# Substitutions in a minibinder against an AraC family regulator

The target was an AraC family transcriptional regulator from Myxococcota.

Target sequence: MIAGDDYRLPGLVRPVVRALAEVVCPPRAAELGLLDDVTRHVAAQIGAIPPLMRRGLEAGLVTYDQGARLYPPARGRAAHRLPADVHARYFATWQHGPTPIHRQLARAIKQLIAMSCYEQPAMLVDLGYTPAAWIDQVTRRRLTVYQPAITRAAADVLAPDPLRPGAPAPHPHGHGRRGAN

Starting binder: DDEKEFLVQIAFFEFLFSEDPELVIRVVEAAIKRIEENDDDDDDETTRLIQRLEIYIIVTIKLN

Every structure and binding effect here was computed rather than measured, and any of them could be mistaken.

## 1. R52F

We begin in the binder's third helix, where R52 hydrogen-bonded to target Q45 and lay against target M115. R52F was predicted to be deleterious relative to the starting sequence, our first working design. The variant could not be placed reliably, perhaps because phenylalanine kept the bulk but had no group to donate that bond.

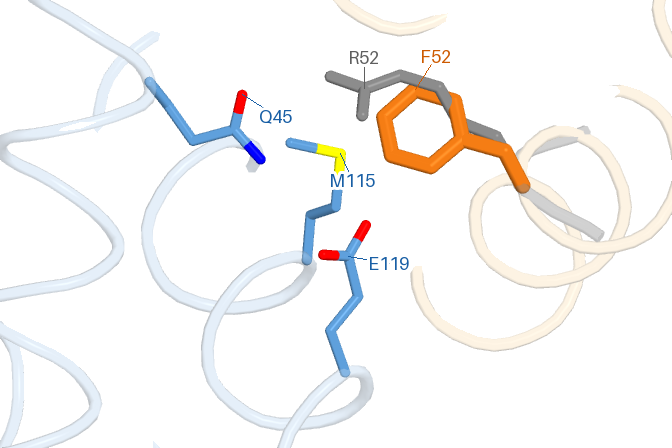
R52F overlaid on the earlier pose near Q45, M115 and E119, with the old side chain gray, the new one orange and target residues blue. In every panel, a dashed line is a polar contact in that particular model; the discussion ignores those that don't recur across predictions.

## 2. V24Q

V24, in the binder's second helix, only grazed target R107. The prediction for V24Q was deleterious, and no dependable binding arrangement emerged. So faint a contact explained little, though valine may have helped hold the binder's own helices together.

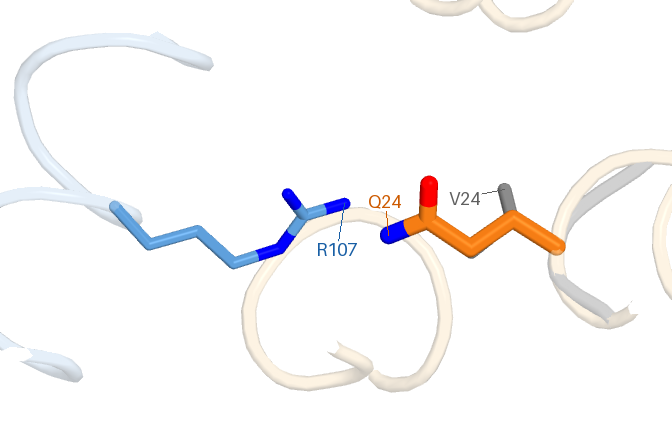
V24Q overlaid on the earlier pose beside target R107.

## 3. Y56I+L63I

Two third-helix residues changed next: Y56, which rested on target M115, and L63, which met target K110 and A114. Y56I+L63I was predicted to be beneficial and gave us a new working design.

I56 still met M115, while I63 kept K110. As the binder shifted, its I55 gained target L124 and its L16 lost target A108. Compact hydrophobic side chains may have seated the helix better, but neither substitution was tested alone.

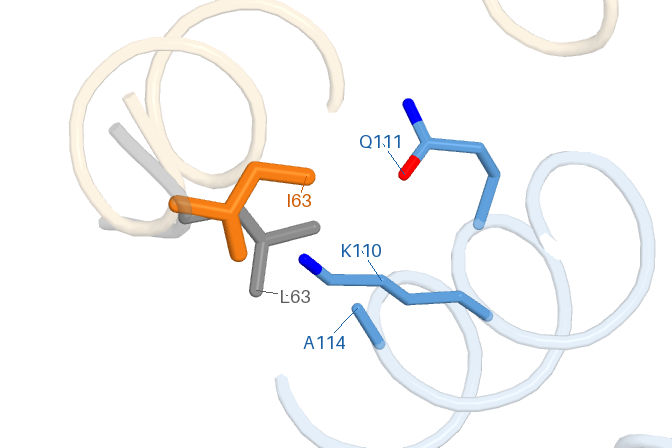
L63I with target K110, Q111 and A114.

## 4. R52S

Back to binder R52, which now had a salt bridge to target E119 alongside its Q45 and M115 contacts. Shortening it with R52S was predicted to be deleterious. The binder's placement became uncertain; serine was presumably too short to reach these partners, and it offered E119 no charge.

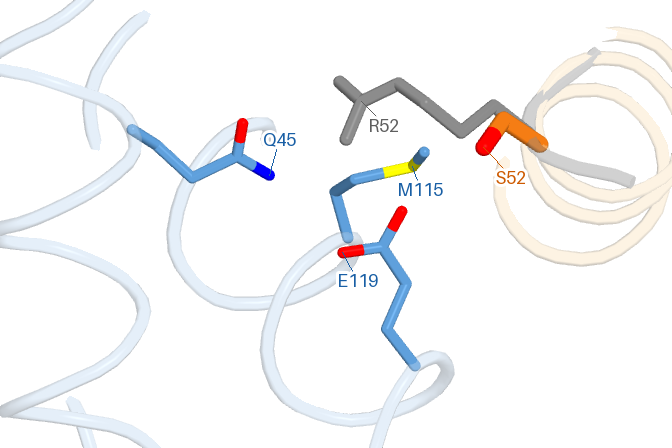
R52S overlaid on the earlier pose near target Q45, M115 and E119.

## 5. F12P+F17H+I61V

This design replaced binder F12, which touched target L112; F17, which touched target M53; and I61, which brushed target W134. The predicted effect was strongly deleterious, with no convincing complex.

Proline inside the first helix was a natural suspect, since it interrupts backbone hydrogen bonding. But histidine and valine also reduced hydrophobic surface, and the three effects could not be separated.

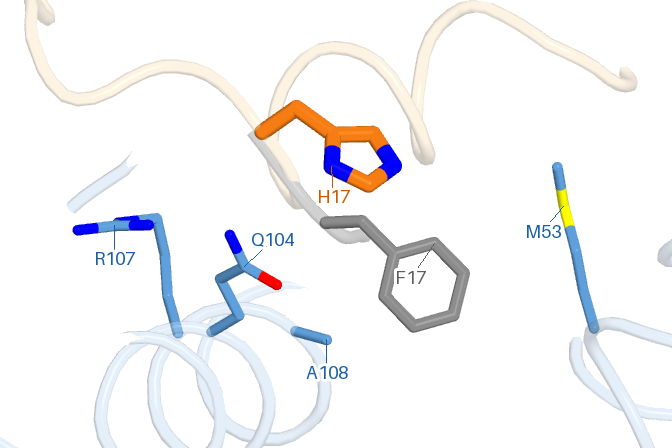
F17H with target M53, Q104, R107 and A108.

## 6. E19P+D42E+I58L

In the binder's loops, E19 skimmed target R103 and R107, and D42 had no lasting target contact. In the third helix, I58 lay against target Y129 and W134. Together, E19P+D42E+I58L were predicted to be beneficial, and all three were carried forward.

L58 met target L127 and Y129 in a shifted pose, although binder I55 lost target Y118. P19 only grazed R107, and E42 stayed clear of the target. Leucine may have fitted the hydrophobic patch better, or proline may have steadied the loop.

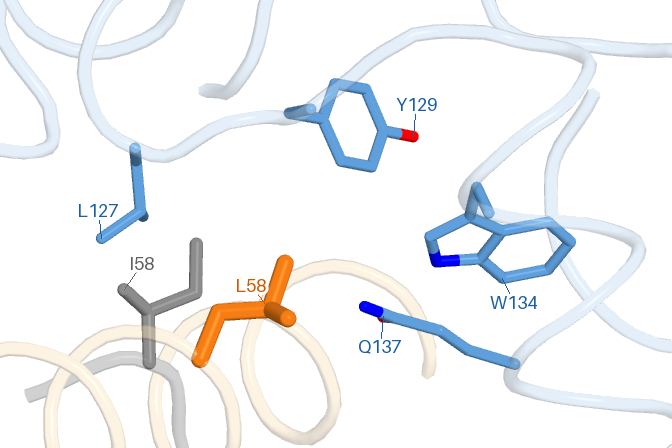
I58L with target L127, Y129, W134 and Q137.

## 7. F15L+E37N

Binder F15 nestled against target Q111 and M115, with its backbone hydrogen-bonded to Q111, while binder E37 had no regular target partner. F15L+E37N came out deleterious in the prediction.

L15 kept both packing contacts but lost the hydrogen bond, and N37 remained unengaged. Contacts gained elsewhere apparently did not compensate. The aromatic ring may have positioned the backbone, though E37N could also have contributed.

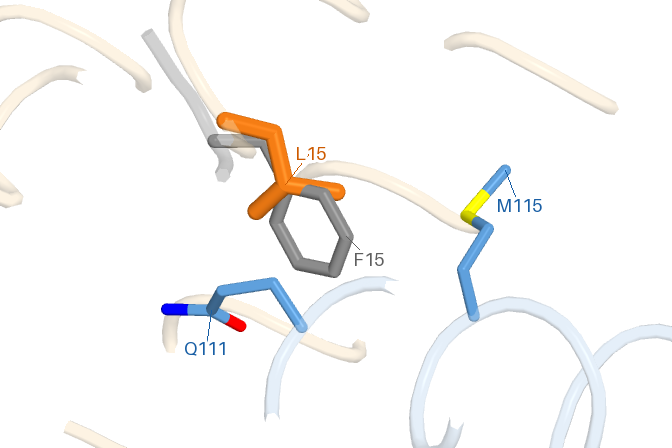
F15L with target Q111 and M115.

## 8. S18N+V24I

Binder S18, just past the first helix, made only glancing contact with target R107, and V24 now had no steady target contact. S18N+V24I was predicted to be beneficial, so both joined the working design.

Notice what happened around R107: binder F15, L16 and N18 all gained backbone hydrogen bonds to it. I24 touched it lightly, while binder R52 lost target M115. The pair probably helped present backbone carbonyls to the arginine, though the credit could not be divided.

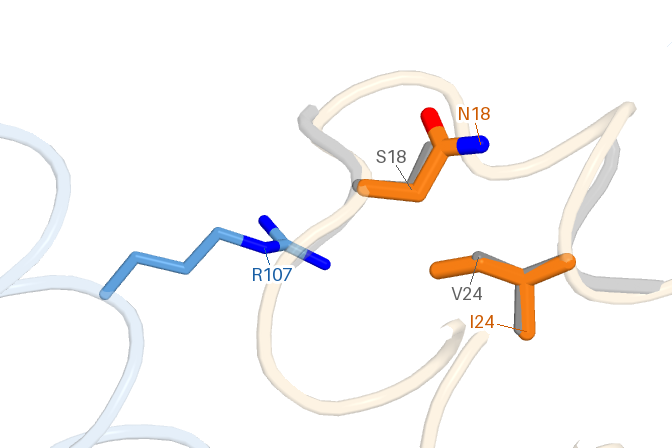
S18N+V24I beside target R107, with the old binder overlaid on the new pose.

## 9. V8A

V8, in the binder's first helix, brushed target G176 and R177. Trimming it with V8A was predicted to be beneficial, and the substitution was kept.

A8 had no persistent target contact, but the binder moved, its R52 regaining target M115 and its F12 losing target L112. Alanine favors helices more than valine does, which may have mattered; the contacts alone gave no clear answer.

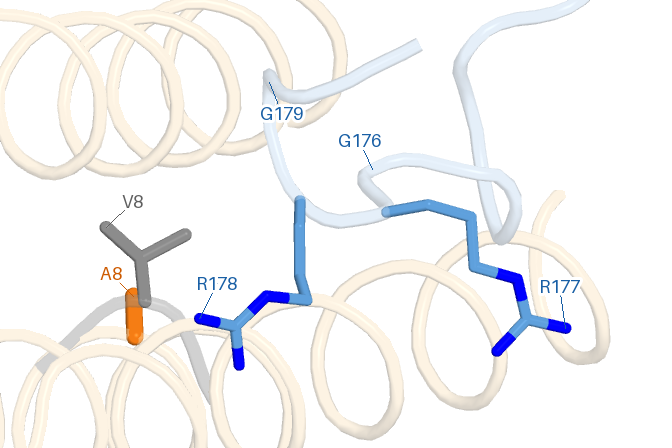
V8A with target G176, R177, R178 and G179.

## 10. R52F+V59I

At this point binder R52 engaged target Q45, M115 and E119, and V59 sat against target A114 and Y118. R52F+V59I was predicted to be strongly deleterious.

F52 kept only M115, giving up both polar interactions. I59 met target M115, Y118 and L127, while its binder neighbors I55, K62 and I63 each lost a contact. A lost salt bridge and a displaced helix plausibly added up.

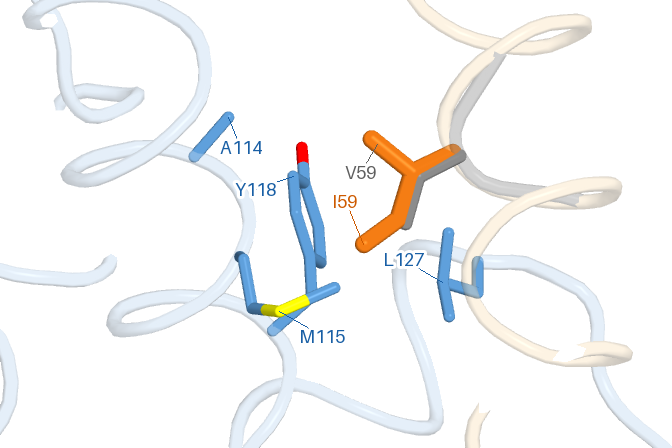
V59I near target A114, M115, Y118 and L127, with the old binder overlaid on the new pose.

## 11. F15L+E22D+R52F

Binder F15 touched target Q111 and M115 and made backbone hydrogen bonds to R107 and Q111. E22 had no steady target partner, and R52 held Q45, M115 and E119. For F15L+E22D+R52F, the prediction was strongly deleterious, and no trustworthy pose was found. Weakening anchors on two helices at once was a likely cause, with the part played by E22D unknown.

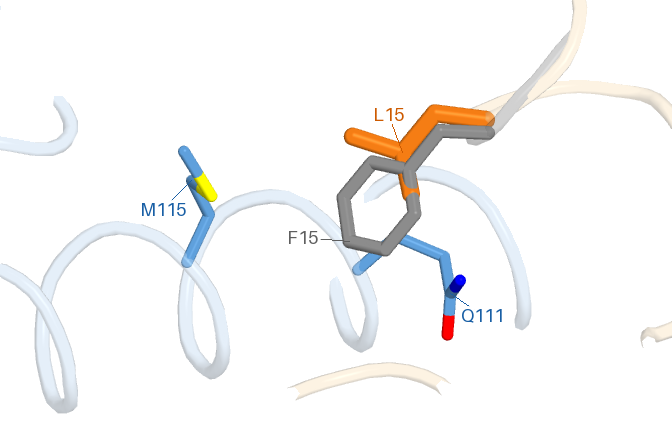
F15L overlaid on the earlier pose near target Q111 and M115.

## 12. F13L

Binder F13 leaned on target P50 and M53. F13L was predicted to be neutral, and the working design kept phenylalanine.

Leucine reached both partners, suggesting that this patch did not require a ring. Binder Q9 and F12 gained target contacts while F15 and L16 lost their bonds to R107, so gains and losses may have cancelled.

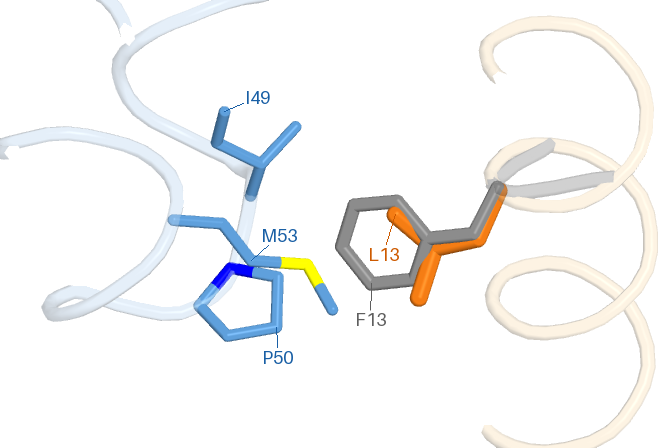
F13L near target I49, P50 and M53, with the old binder overlaid on the new pose.

## 13. E36R+V59I

E36, in the binder's second helix, lacked a steady target contact; V59 rested on target A114 and Y118. The combination E36R+V59I was predicted to be deleterious.

R36 merely grazed target W134. I59 added target M115 and L127, but binder I55 lost M115 and I63 lost A114. The larger side chain may have gained its contacts at its neighbors' expense.

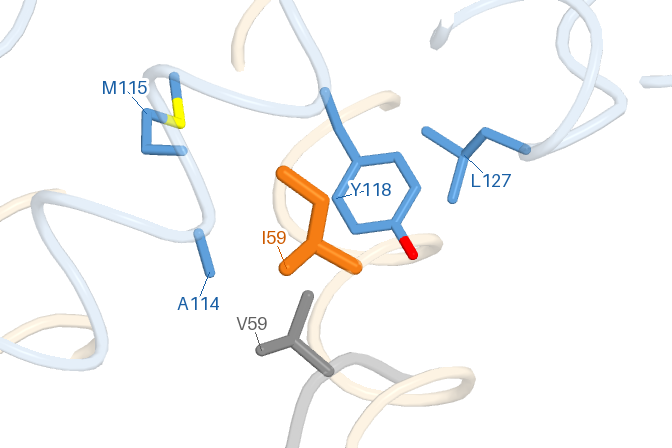
V59I with target A114, M115, Y118 and L127.

## 14. D44P+V59I

Here the substitution at V59, still against target A114 and Y118, was paired with one at binder D44, early in the third helix and without a regular target partner. A deleterious effect was predicted.

P44 made no lasting target contact. I59 again added M115 and L127, and I55 and I63 suffered the same losses, casting suspicion on the shared substitution.

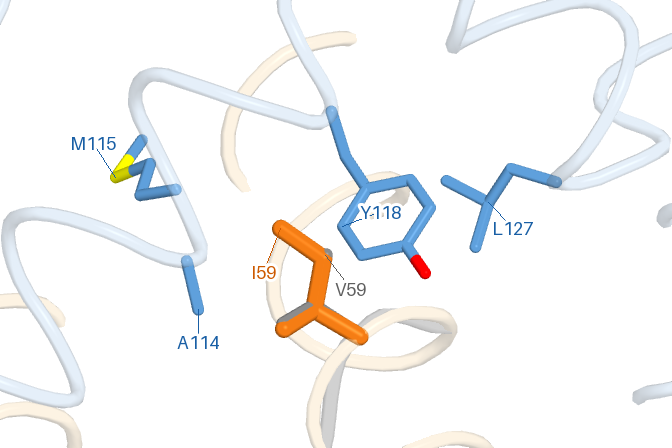
V59I beside target A114, M115, Y118 and L127, with the old binder overlaid on the new pose.

## 15. V59I

What about V59I by itself, adding one carbon against target A114 and Y118? It was predicted to be deleterious.

The overall pose held and I59 added target M115, yet binder I55 again lost M115 and I63 lost A114. Isoleucine alone was enough to cause those losses, probably because the site left little room beyond valine.

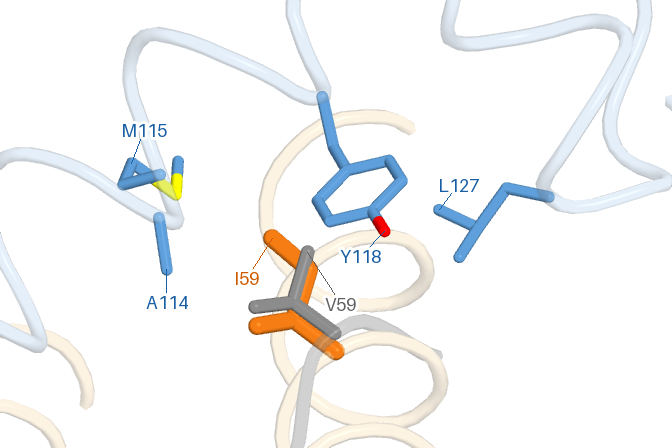
V59I alone, with target A114, M115, Y118 and L127.

## 16. Q9L+D41L

Neither Q9, in the binder's first helix, nor D41, in a loop, touched the target consistently. Replacing both with leucine was predicted to be deleterious.

Neither leucine found a steady partner, and binder I55 slipped off target L124. The design may have exposed hydrophobic surface with nothing to bury it against.

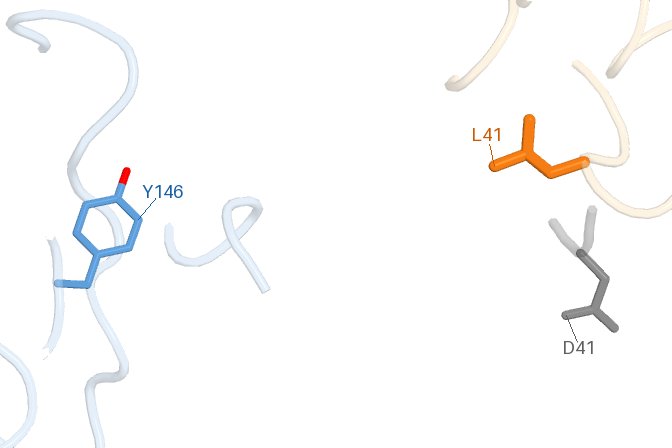
D41L with target Y146.

## 17. D41L

D41L alone changed just that loop aspartate, which had no stable target contact. The predicted effect was deleterious.

L41 remained unengaged, while binder E29 gained target R142 and F17 lost target A108. Direct contacts did not explain the result; aspartate may have supported the loop's shape.

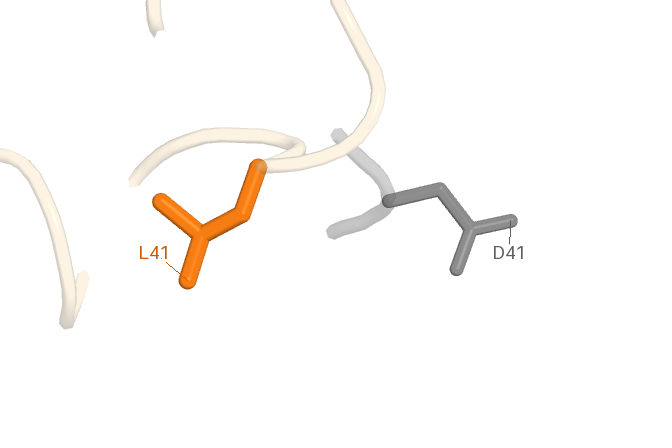
D41L with the old binder overlaid on the new pose and no target residue close enough to draw.

## What the target wanted from a binder

The best design overall was the ninth, carrying V8A+S18N+E19P+V24I+D42E+Y56I+I58L+L63I. It was predicted to bind far better than the start, with a confidently modelled interface.

Final binder: DDEKEFLAQIAFFEFLFNPDPELIIRVVEAAIKRIEENDDDEDDETTRLIQRLEIIILVTIKIN

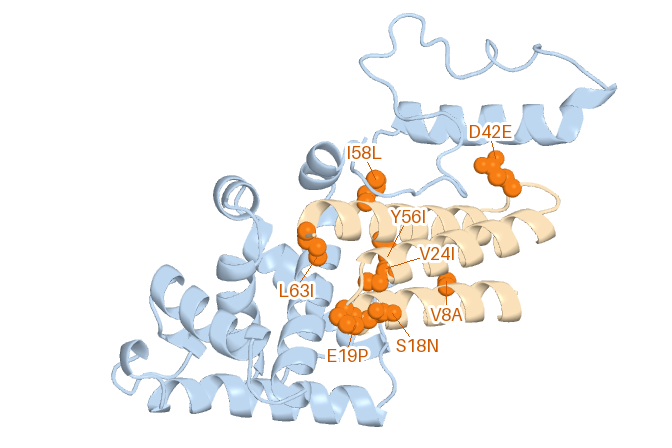
The final complex, with the target pale blue, the binder pale orange and side chains that differ from the start as orange spheres.

The predictions favored two gripping regions. In the binder's first helix and following loop, hydrophobic F13, F15, L16 and F17 covered target P50, M53, A108, Q111, L112 and M115, while F15, L16 and N18 made backbone hydrogen bonds to target R107. Position 13 tolerated leucine; position 15 appeared to prefer phenylalanine, though it was never changed alone.

In the third helix, they favored arginine at 52, long and charged enough to reach target Q45 and E119. Aliphatic I55, I56, L58, V59 and I63 covered target A114, M115, Y118, L124, L127 and Y129, helped by binder Q51 and K62. Valine suited position 59 better than isoleucine, and away from the main contacts, alanine suited position 8 better than valine.

The predictions argued against phenylalanine or serine at binder position 52, glutamine at 24, leucine at 41 and, less certainly, proline within the first helix. They also favored a helix that fitted as a whole over one side chain that touched more of the target.